Interviewer: What chemical problem does this site pose?

Designer: The target is 5-formyltetrahydrofolate cyclo-ligase from a Candidatus Manganitrophaceae bacterium. The site is a largely helical surface where alanine, leucine and phenylalanine lie among polar and positively charged side chains. A binder has to cover the greasy parts while leaving the polar groups with partners or access to water.

Interviewer: The target sequence is: MPHEAEKKSIRKKLQLERRGIGATERHRKSQAIMAFLLQLDPFRKARTIQLYLSYATEVETSPIFHFARRKNKQIAVPILDRAHCALQFSELNTLSPHMLEKSPLGISQPRLEFQKKIDPKTIDLWIIPGLAFDPQGNRLGYGKGYYDRALQNIQQPVLGLAFEIQIIPHLPVETRDVPVDYIITEKRTIVCKGGRTT

And the starting design, an 82-residue minibinder, is: MLFDLFELLLQAAEDGDKNLTIPVFKIIKDLIVDEGEEPPKESKKVIKRAKKALKKIAKEYKDDSELHASFQFQIEFLEKLL

Modelled complex:
């Protein structure tokens, strides 16, 4: 694939820089990101949101989960379908540990006996992770393409959560890469020009 | 959650970051007024400092009547918590 060496270098650099954010600072920045998210019209209007469950050094999503539930939003969380190299989505109403298991990638997901599959077409807003973003809406993920495949036929808004250090002026773009419509950092909300907008 | 949000409000106010103080305050207000949460006792010192920082910002924006009113409302709300 063209740009794979460049993408790999960017992933390595950004993973290291993100690890440099201490836990207290990550929590504070994640709270600021939530504050900007809660003011965004697509979030306020959405009845069903997709929300990733944060892992390790990512923007923390559990505060967003709790707020969304308090506002009676339905939350769809990703489930890894490794046999088909794809994501499925399940309703989740609580983050209680007895409801959760680790996916093969080590990310929390609903235990099989509690899974309640959600049709991706019913999701009003997609909130996804990434290692890097640019202001045009390009996104660099962890290299497996799970969200790019999940979003191929989705017209609803897609929003990336990132720390400001993850915003790069330009990312390499490939035809199968699906851009985001919004990016929220601890400093700002970016409305992406080259994203999914028509 | 409230304690961390008061800390964030204080930091945003001390930095003069009006774009962050307003949405953070809205969450604090929602948690207290709409959700019925009580400020932790440990928050009183942080709330006093945040109020003081907001007063400084409000003086800087006296000529922007909308922003000035927003900061005054935040100050008055925080005073009621003390």
């Amino acid at each position: 694939m063209p740009h794979e060496a460049e993408k790999k270098s960017i992933r390595k650099k950004l993973q290291l820089e993100r690890r440099g954010i201490g836990a207290t600072e990550r929590h504070r920045k994640s709270q600021a990101i939530m504050a900007f998210l809660l003011q965004l019209d697509p979030f306020r209007k959405a009845r069903t949101i997709q929300l990733y469950l944060s892992y390790a050094t990512e923007v923390e999503t559990s505060p967003i989960f709790h707020f969304a539930r308090r506002k009676n939003k339905q939350i769809a969380v990703p489930i890894l379908d490794r046999a088909h190299c794809a994501l499925q989505f399940s309703e989740l109403n609580t983050l209680s540990p007895h409801m959760l298991e680790k996916s093969p990638l080590g990310i929390s997901q609903p235990r099989l006996e509690f899974q309640k599959k959600i049709d991706p077409k019913t999701i009003d807003l997609w909130i996804i992770p990434g290692l890097a973003f640019d202001p045009q809406g390009n996104r660099l993920g962890y290299g497996k393409g799970y969200y790019d495949r999940a979003l191929q036929n989705i017209q609803q808004p897609v929003l990336g959560l990132a720390f400001e250090i993850q915003i790069i002026p330009h990312l390499p773009v490939e035809t199968r890469d699906v851009p985001v419509d919004y990016i929220i950092t601890e400093k700002r909300t970016i409305v992406c020009k080259g994203g999914r907008t028509t | 959650m409230l304690f961390d949000l008061f800390e964030l409000l204080l930091q945003a106010a001390e930095d003069g970051d009006k774009n962050l103080t307003i949405p953070v305050f809205k969450i604090i207000k929602d948690l207290i007024v709409d959700e019925g949460e009580e400020p932790p006792k440990e928050s009183k010192k942080v709330i006093k400092r945040a109020k003081k920082a907001l007063k400084k910002i409000a003086k800087e924006y006296k000529d922007d009547s909308e922003l000035h009113a927003s900061f005054q409302f935040q100050i008055e709300f925080l005073e009621k918590l003390l």

What kind of evidence do we have?

Designer: All structures and binding outcomes here are computed predictions, with nothing measured experimentally. Each round edits the best binder so far, called the parent.

Interviewer: Would L8I leave the binder binding any differently from the parent?

Designer: Yes, far more weakly, by prediction. L8, in the binder's first helix, rests against target R28, Q31 and A32, and with isoleucine no reliable bound arrangement emerges. Isoleucine is just as greasy but branches closer to the backbone, so shape probably matters here. L8 stays.

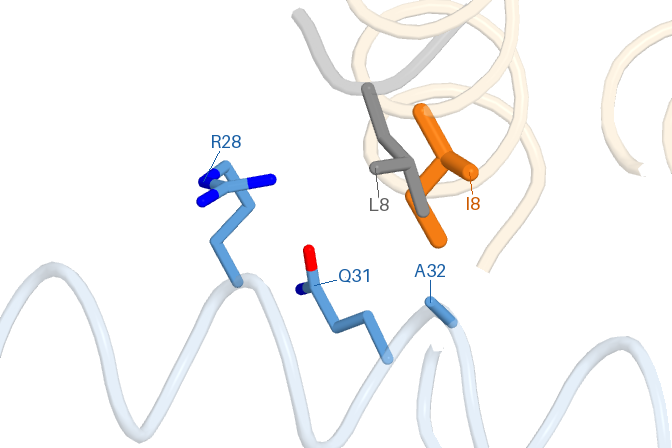
L8I beside target R28, Q31 and A32, with the old side chain gray, the new one orange and target residues blue. Here and below, any dashes link polar atoms that lie close in one sampled model; the discussion ignores those that don't recur across predictions.

Interviewer: Summarise the binding consequence of P23E.

Designer: Greatly reduced predicted binding, so it is dropped. P23, in the binder's second helix, lies against target A35, F36 and Q39, whereas the variant cannot be placed with confidence. Pressing a carboxylate onto that mostly nonpolar patch would plausibly strip away its water without offering a countercharge.

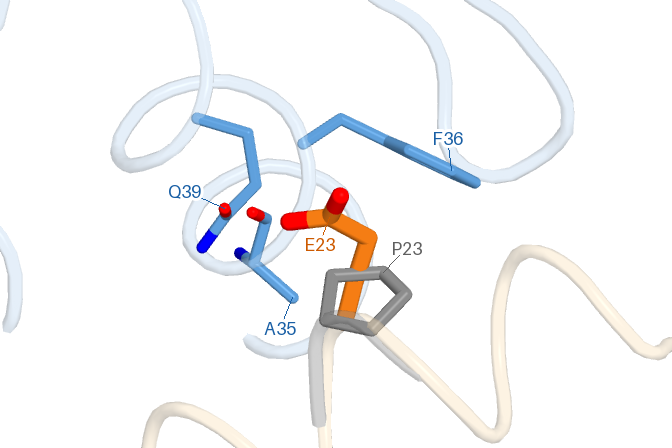
P23E laid onto the parent's pose, near target A35, F36 and Q39.

Interviewer: Does the L31Y variant bind more tightly than the parent?

Designer: No, modelled binding is much weaker. The binder's L31, also in helix two, makes a hydrophobic contact with target F67. Tyrosine leaves the docking uncertain, perhaps because its rigid ring and hydroxyl fit poorly in the leucine's space. The parent stands.

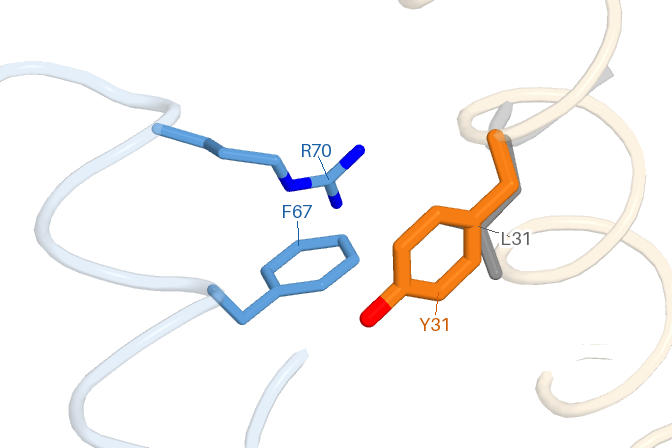
L31Y with target F67 and R70.

Interviewer: Evaluate V24L/I27V/E35Q: better binder, worse, or equivalent?

Designer: A worse binder in the prediction, and it is not kept. All three edits are in helix two. L24 settles against target A35, which valine only grazed. V27 keeps target A35 and L38 but loses F67. Q35 leans on target R70, where glutamate only brushed R70 and K71. Elsewhere, binder L5 and K26 pick up target Q31 and Q39 respectively, while binder Q11 stops packing against target R28. Removing a negative charge near basic residues may cost something, but this round cannot separate the edits.

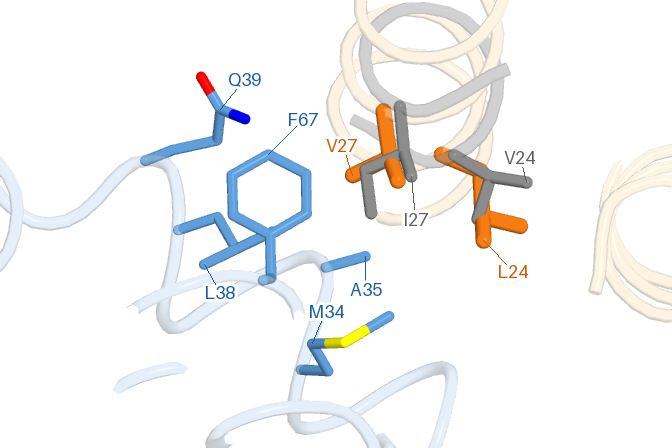
I27V and V24L among target M34, A35, L38, Q39 and F67.

Interviewer: With M1F/Q11L/E35Y, would the binder hold on more firmly?

Designer: No, it is expected to hold far less firmly, so the parent remains. M1, at the binder's tip, touches target P63 and F67, Q11 hydrogen-bonds to target R28, and E35 skims target R70 and K71. The variant yields no trustworthy complex. Leucine cannot make a side-chain hydrogen bond and the two rings add bulk, any of which could contribute.

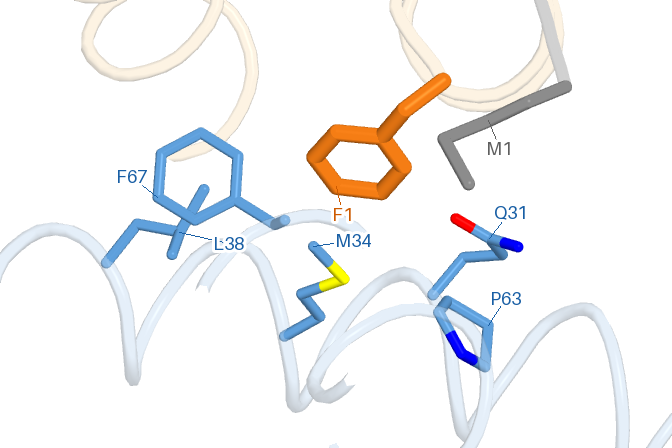
M1F near target M34, L38, P63 and F67.

Interviewer: Hypothetically, would L20V/P23Q/I27V make binding worse or better?

Designer: Much worse, as computed, and it is discarded. Along the binder's second helix, L20 covers target A32 and F36, P23 meets target A35, F36 and Q39, and I27 reaches target A35, L38 and F67. The edited binder finds no convincing placement. Shortening two hydrophobic side chains and putting a polar one between them may disrupt this whole strip.

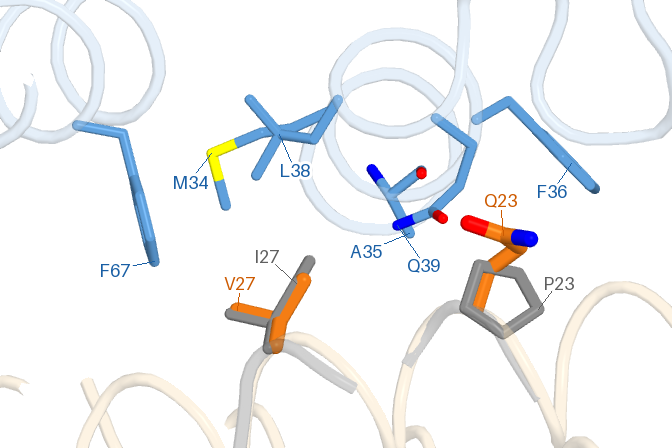
I27V and P23Q laid onto the parent's pose, with target A35, F36, L38, Q39 and F67.

Interviewer: Would N19D change how the binder binds?

Designer: Yes, it is predicted to bind more weakly, so N19 stays. This helix-two position has only a glancing contact with target F36, whether it holds asparagine or aspartate. The contacts don't explain the loss.

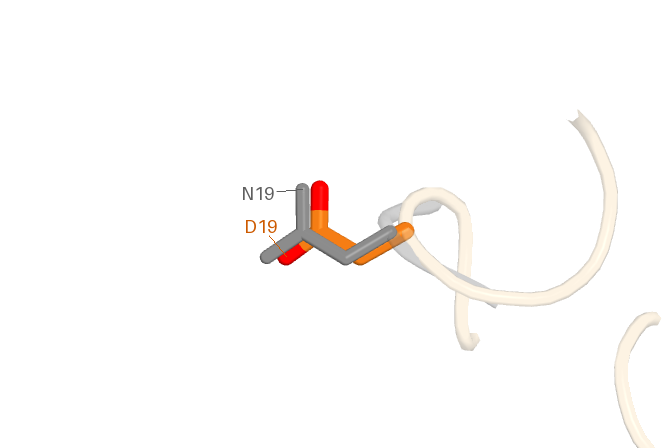
N19D, with no target residue close enough to be drawn.

Interviewer: What is the binding consequence of D4V/I27T/D30A?

Designer: Sharply reduced binding in the model, and the parent is retained. Binder D4, in helix one, touches and hydrogen-bonds to target H27. Binder I27 sits on target A35, L38 and F67, and binder D30 forms a salt bridge with target K71. No dependable complex is found after the edits. They remove two polar partners and bring a hydroxyl to a greasy patch, all plausible costs.

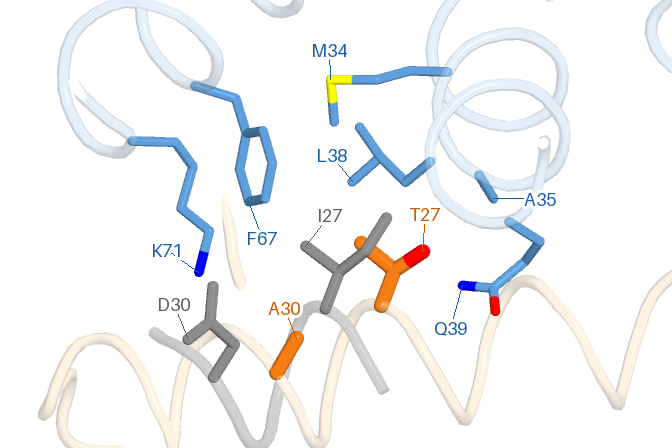
I27T and D30A with target A35, L38, F67 and K71.

Interviewer: Does L8W/K26L/L31V bind the target more tightly?

Designer: No, predicted binding is far weaker, and none of it carries forward. In the parent, L8 fits against target R28, Q31 and A32, K26 hardly reaches target Q39, and L31 meets target F67. The variant's position on the target is unresolved. Tryptophan may be too large and valine too short, though neither is tested alone.

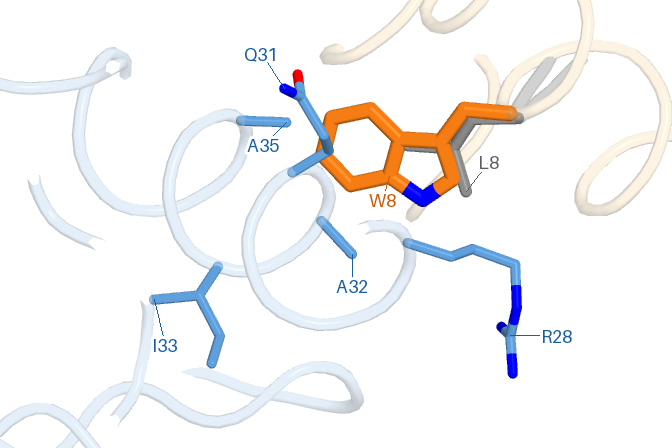
L8W laid onto the parent's pose, near target R28, Q31, A32 and A35.

Interviewer: Evaluate I27V by itself: better, worse, or equivalent?

Designer: A far better binder by prediction, and it becomes the new parent. Valine, one carbon smaller, keeps target A35 and L38 and gives up F67, while binder K26 now rests against target Q39. My inference is that the smaller hydrophobic side chain lets helix two seat more comfortably. The two earlier losing combinations containing I27V therefore seem to owe their losses to the accompanying edits, or to how those combine with it.

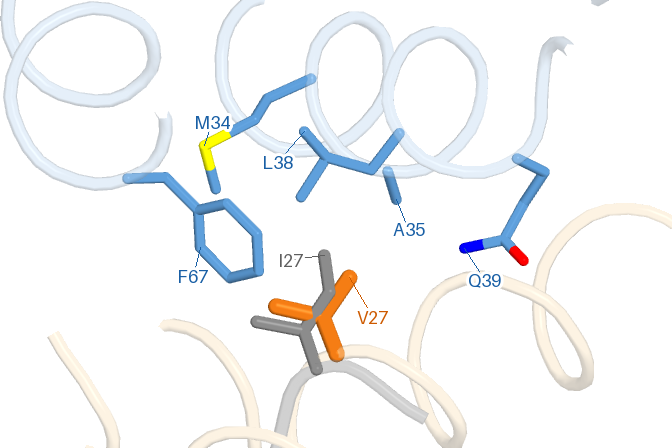
I27V among target M34, A35, L38, Q39 and F67.

Interviewer: With D4E/P23A/E60K added, would the binder hold on more firmly?

Designer: Yes, more firmly in the prediction, and this becomes the parent. Binder D4 hydrogen-bonds to target H27, and the longer E4 reaches target Q31 as well. Binder A23 keeps proline's contacts with target A35 and F36 but lets go of Q39. Alanine is small, nonpolar and favorable in a helix, which may suit this close approach. Position 60, in the binder's third helix, has no lasting target contact before or after. No single edit can take the credit.

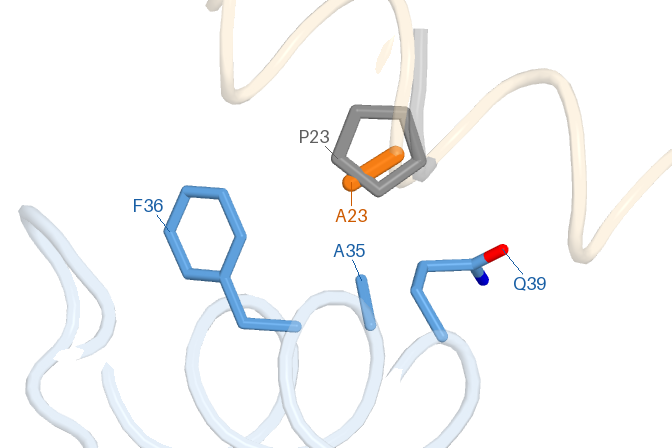
P23A facing target A35, F36 and Q39.

Interviewer: Would E79K make binding worse or better?

Designer: Neither, as computed, so the parent keeps E79. This position in the binder's fourth helix makes no stable contact with the target with either charge, which probably explains the indifference.

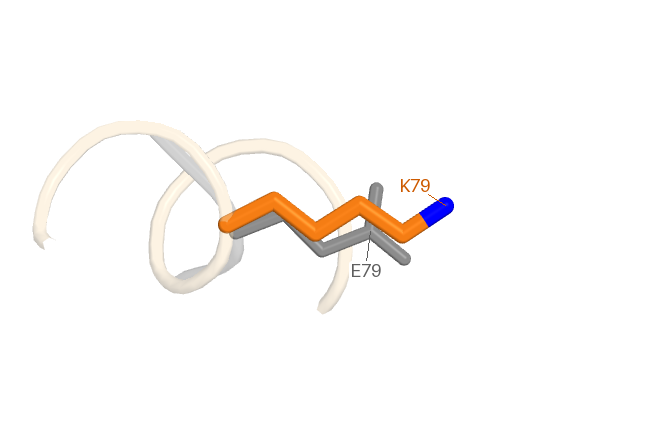
E79K, with no target residue near enough to be drawn.

Interviewer: Would A23F/L31T/E37I bind any differently from the parent?

Designer: Yes, it is expected to bind much more weakly, and is set aside. The parent's A23 nestles against target A35 and F36, its L31 touches target F67, and its loop residue E37 forms a salt bridge with target R70. The variant has no well-defined binding mode. Crowding by the ring, a poorer hydrophobic contact and the missing charge are all possible causes.

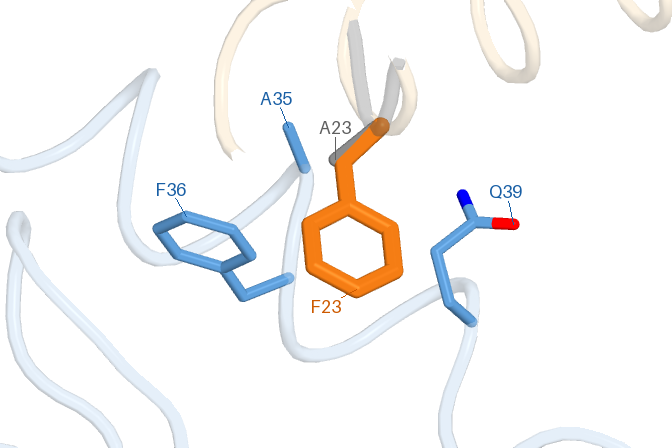
A23F laid onto the parent's pose, beside target A35, F36 and Q39.

Interviewer: Summarise what L8R/N19F/K26L does to binding.

Designer: It greatly reduces modelled binding, so the parent is unchanged. Binder L8 lies against target R28, Q31 and A32, N19 grazes target F36, and K26 contacts target Q39. The new side chains cannot be located reliably on the target. Arginine would bring a positive charge beside target R28, making repulsion a reasonable suspect, though the other edits may share the blame.

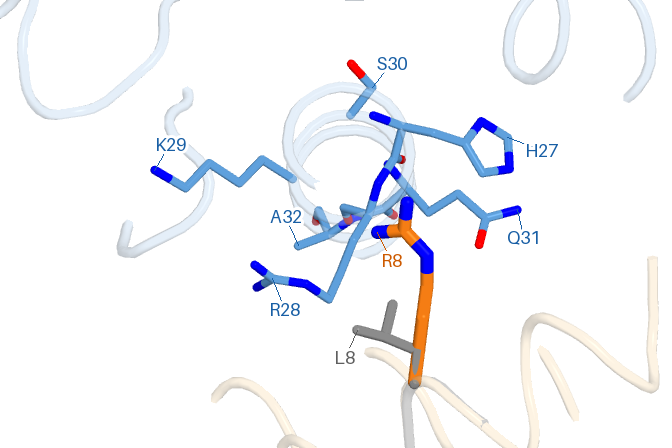
L8R laid onto the parent's pose, near target H27, R28, Q31 and A32.

Interviewer: Does L8E/L20K/A23I bind more tightly than the parent?

Designer: No, computed binding is far weaker, and the edits are dropped. The parent's L8, L20 and A23 together cover target A32, A35 and F36, with L8 also against target R28 and Q31. No credible docked structure results from the edits. Two charges on that hydrophobic face, plus a branched side chain in alanine's space, probably spoil the fit.

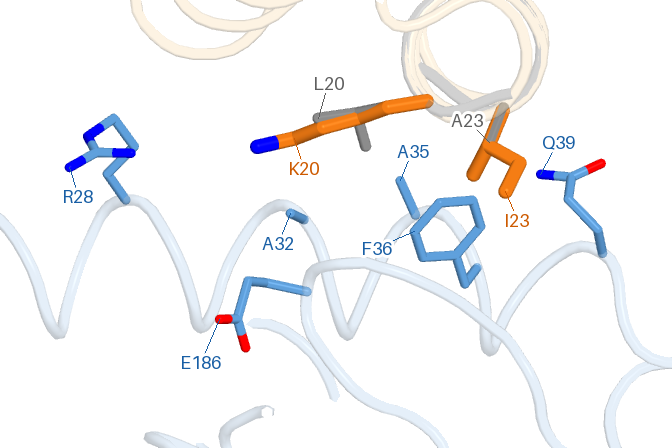
A23I and L20K laid onto the parent's pose, with target A32, A35, F36, Q39 and E186.

Interviewer: Which design comes out best overall?

Designer: The one carrying D4E/P23A/I27V/E60K. It is predicted to bind far better than the start, and its interface is modelled with confidence. Its sequence is: MLFELFELLLQAAEDGDKNLTIAVFKVIKDLIVDEGEEPPKESKKVIKRAKKALKKIAKKYKDDSELHASFQFQIEFLEKLL

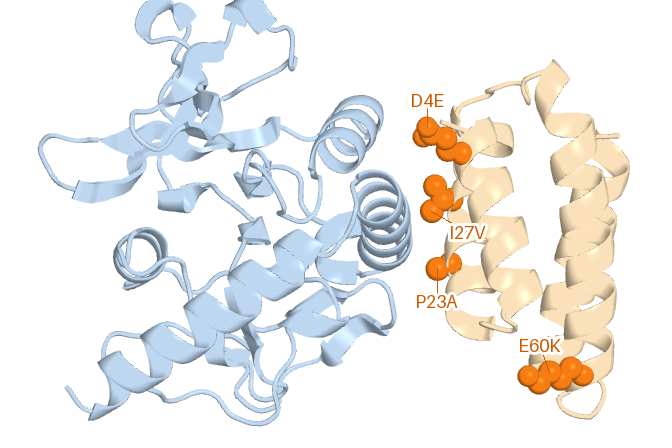
The whole final complex, with the target pale blue, the binder pale orange and side chains that differ from the start as orange spheres.

Interviewer: So what does this target want from a binder?

Designer: The predictions favor a closely fitted hydrophobic face on the binder's first two helices. L8 and L20 meet target A32, L20 and A23 cover target F36, A23 and V27 share target A35, V27 reaches target L38, and L31 meets target F67. Single edits give the clearest evidence: leucine over isoleucine at binder position 8, valine over isoleucine at 27, leucine over tyrosine at 31, and no glutamate at 23, where small nonpolar residues fare best.

Around that face, the favored design supplies polar partners. Binder E4 hydrogen-bonds to target H27 and Q31, and binder Q11 to target R28. Binder D30 and E35 pair with target K71, and binder E37 with target R70. Binder M1 and K26 add packing against target P63 and Q39 respectively, and asparagine is preferred to aspartate at binder position 19.

The predictions argue against charges or bulky rings on the hydrophobic face, and against removing the acidic residues around it, although much of that evidence comes from combined edits.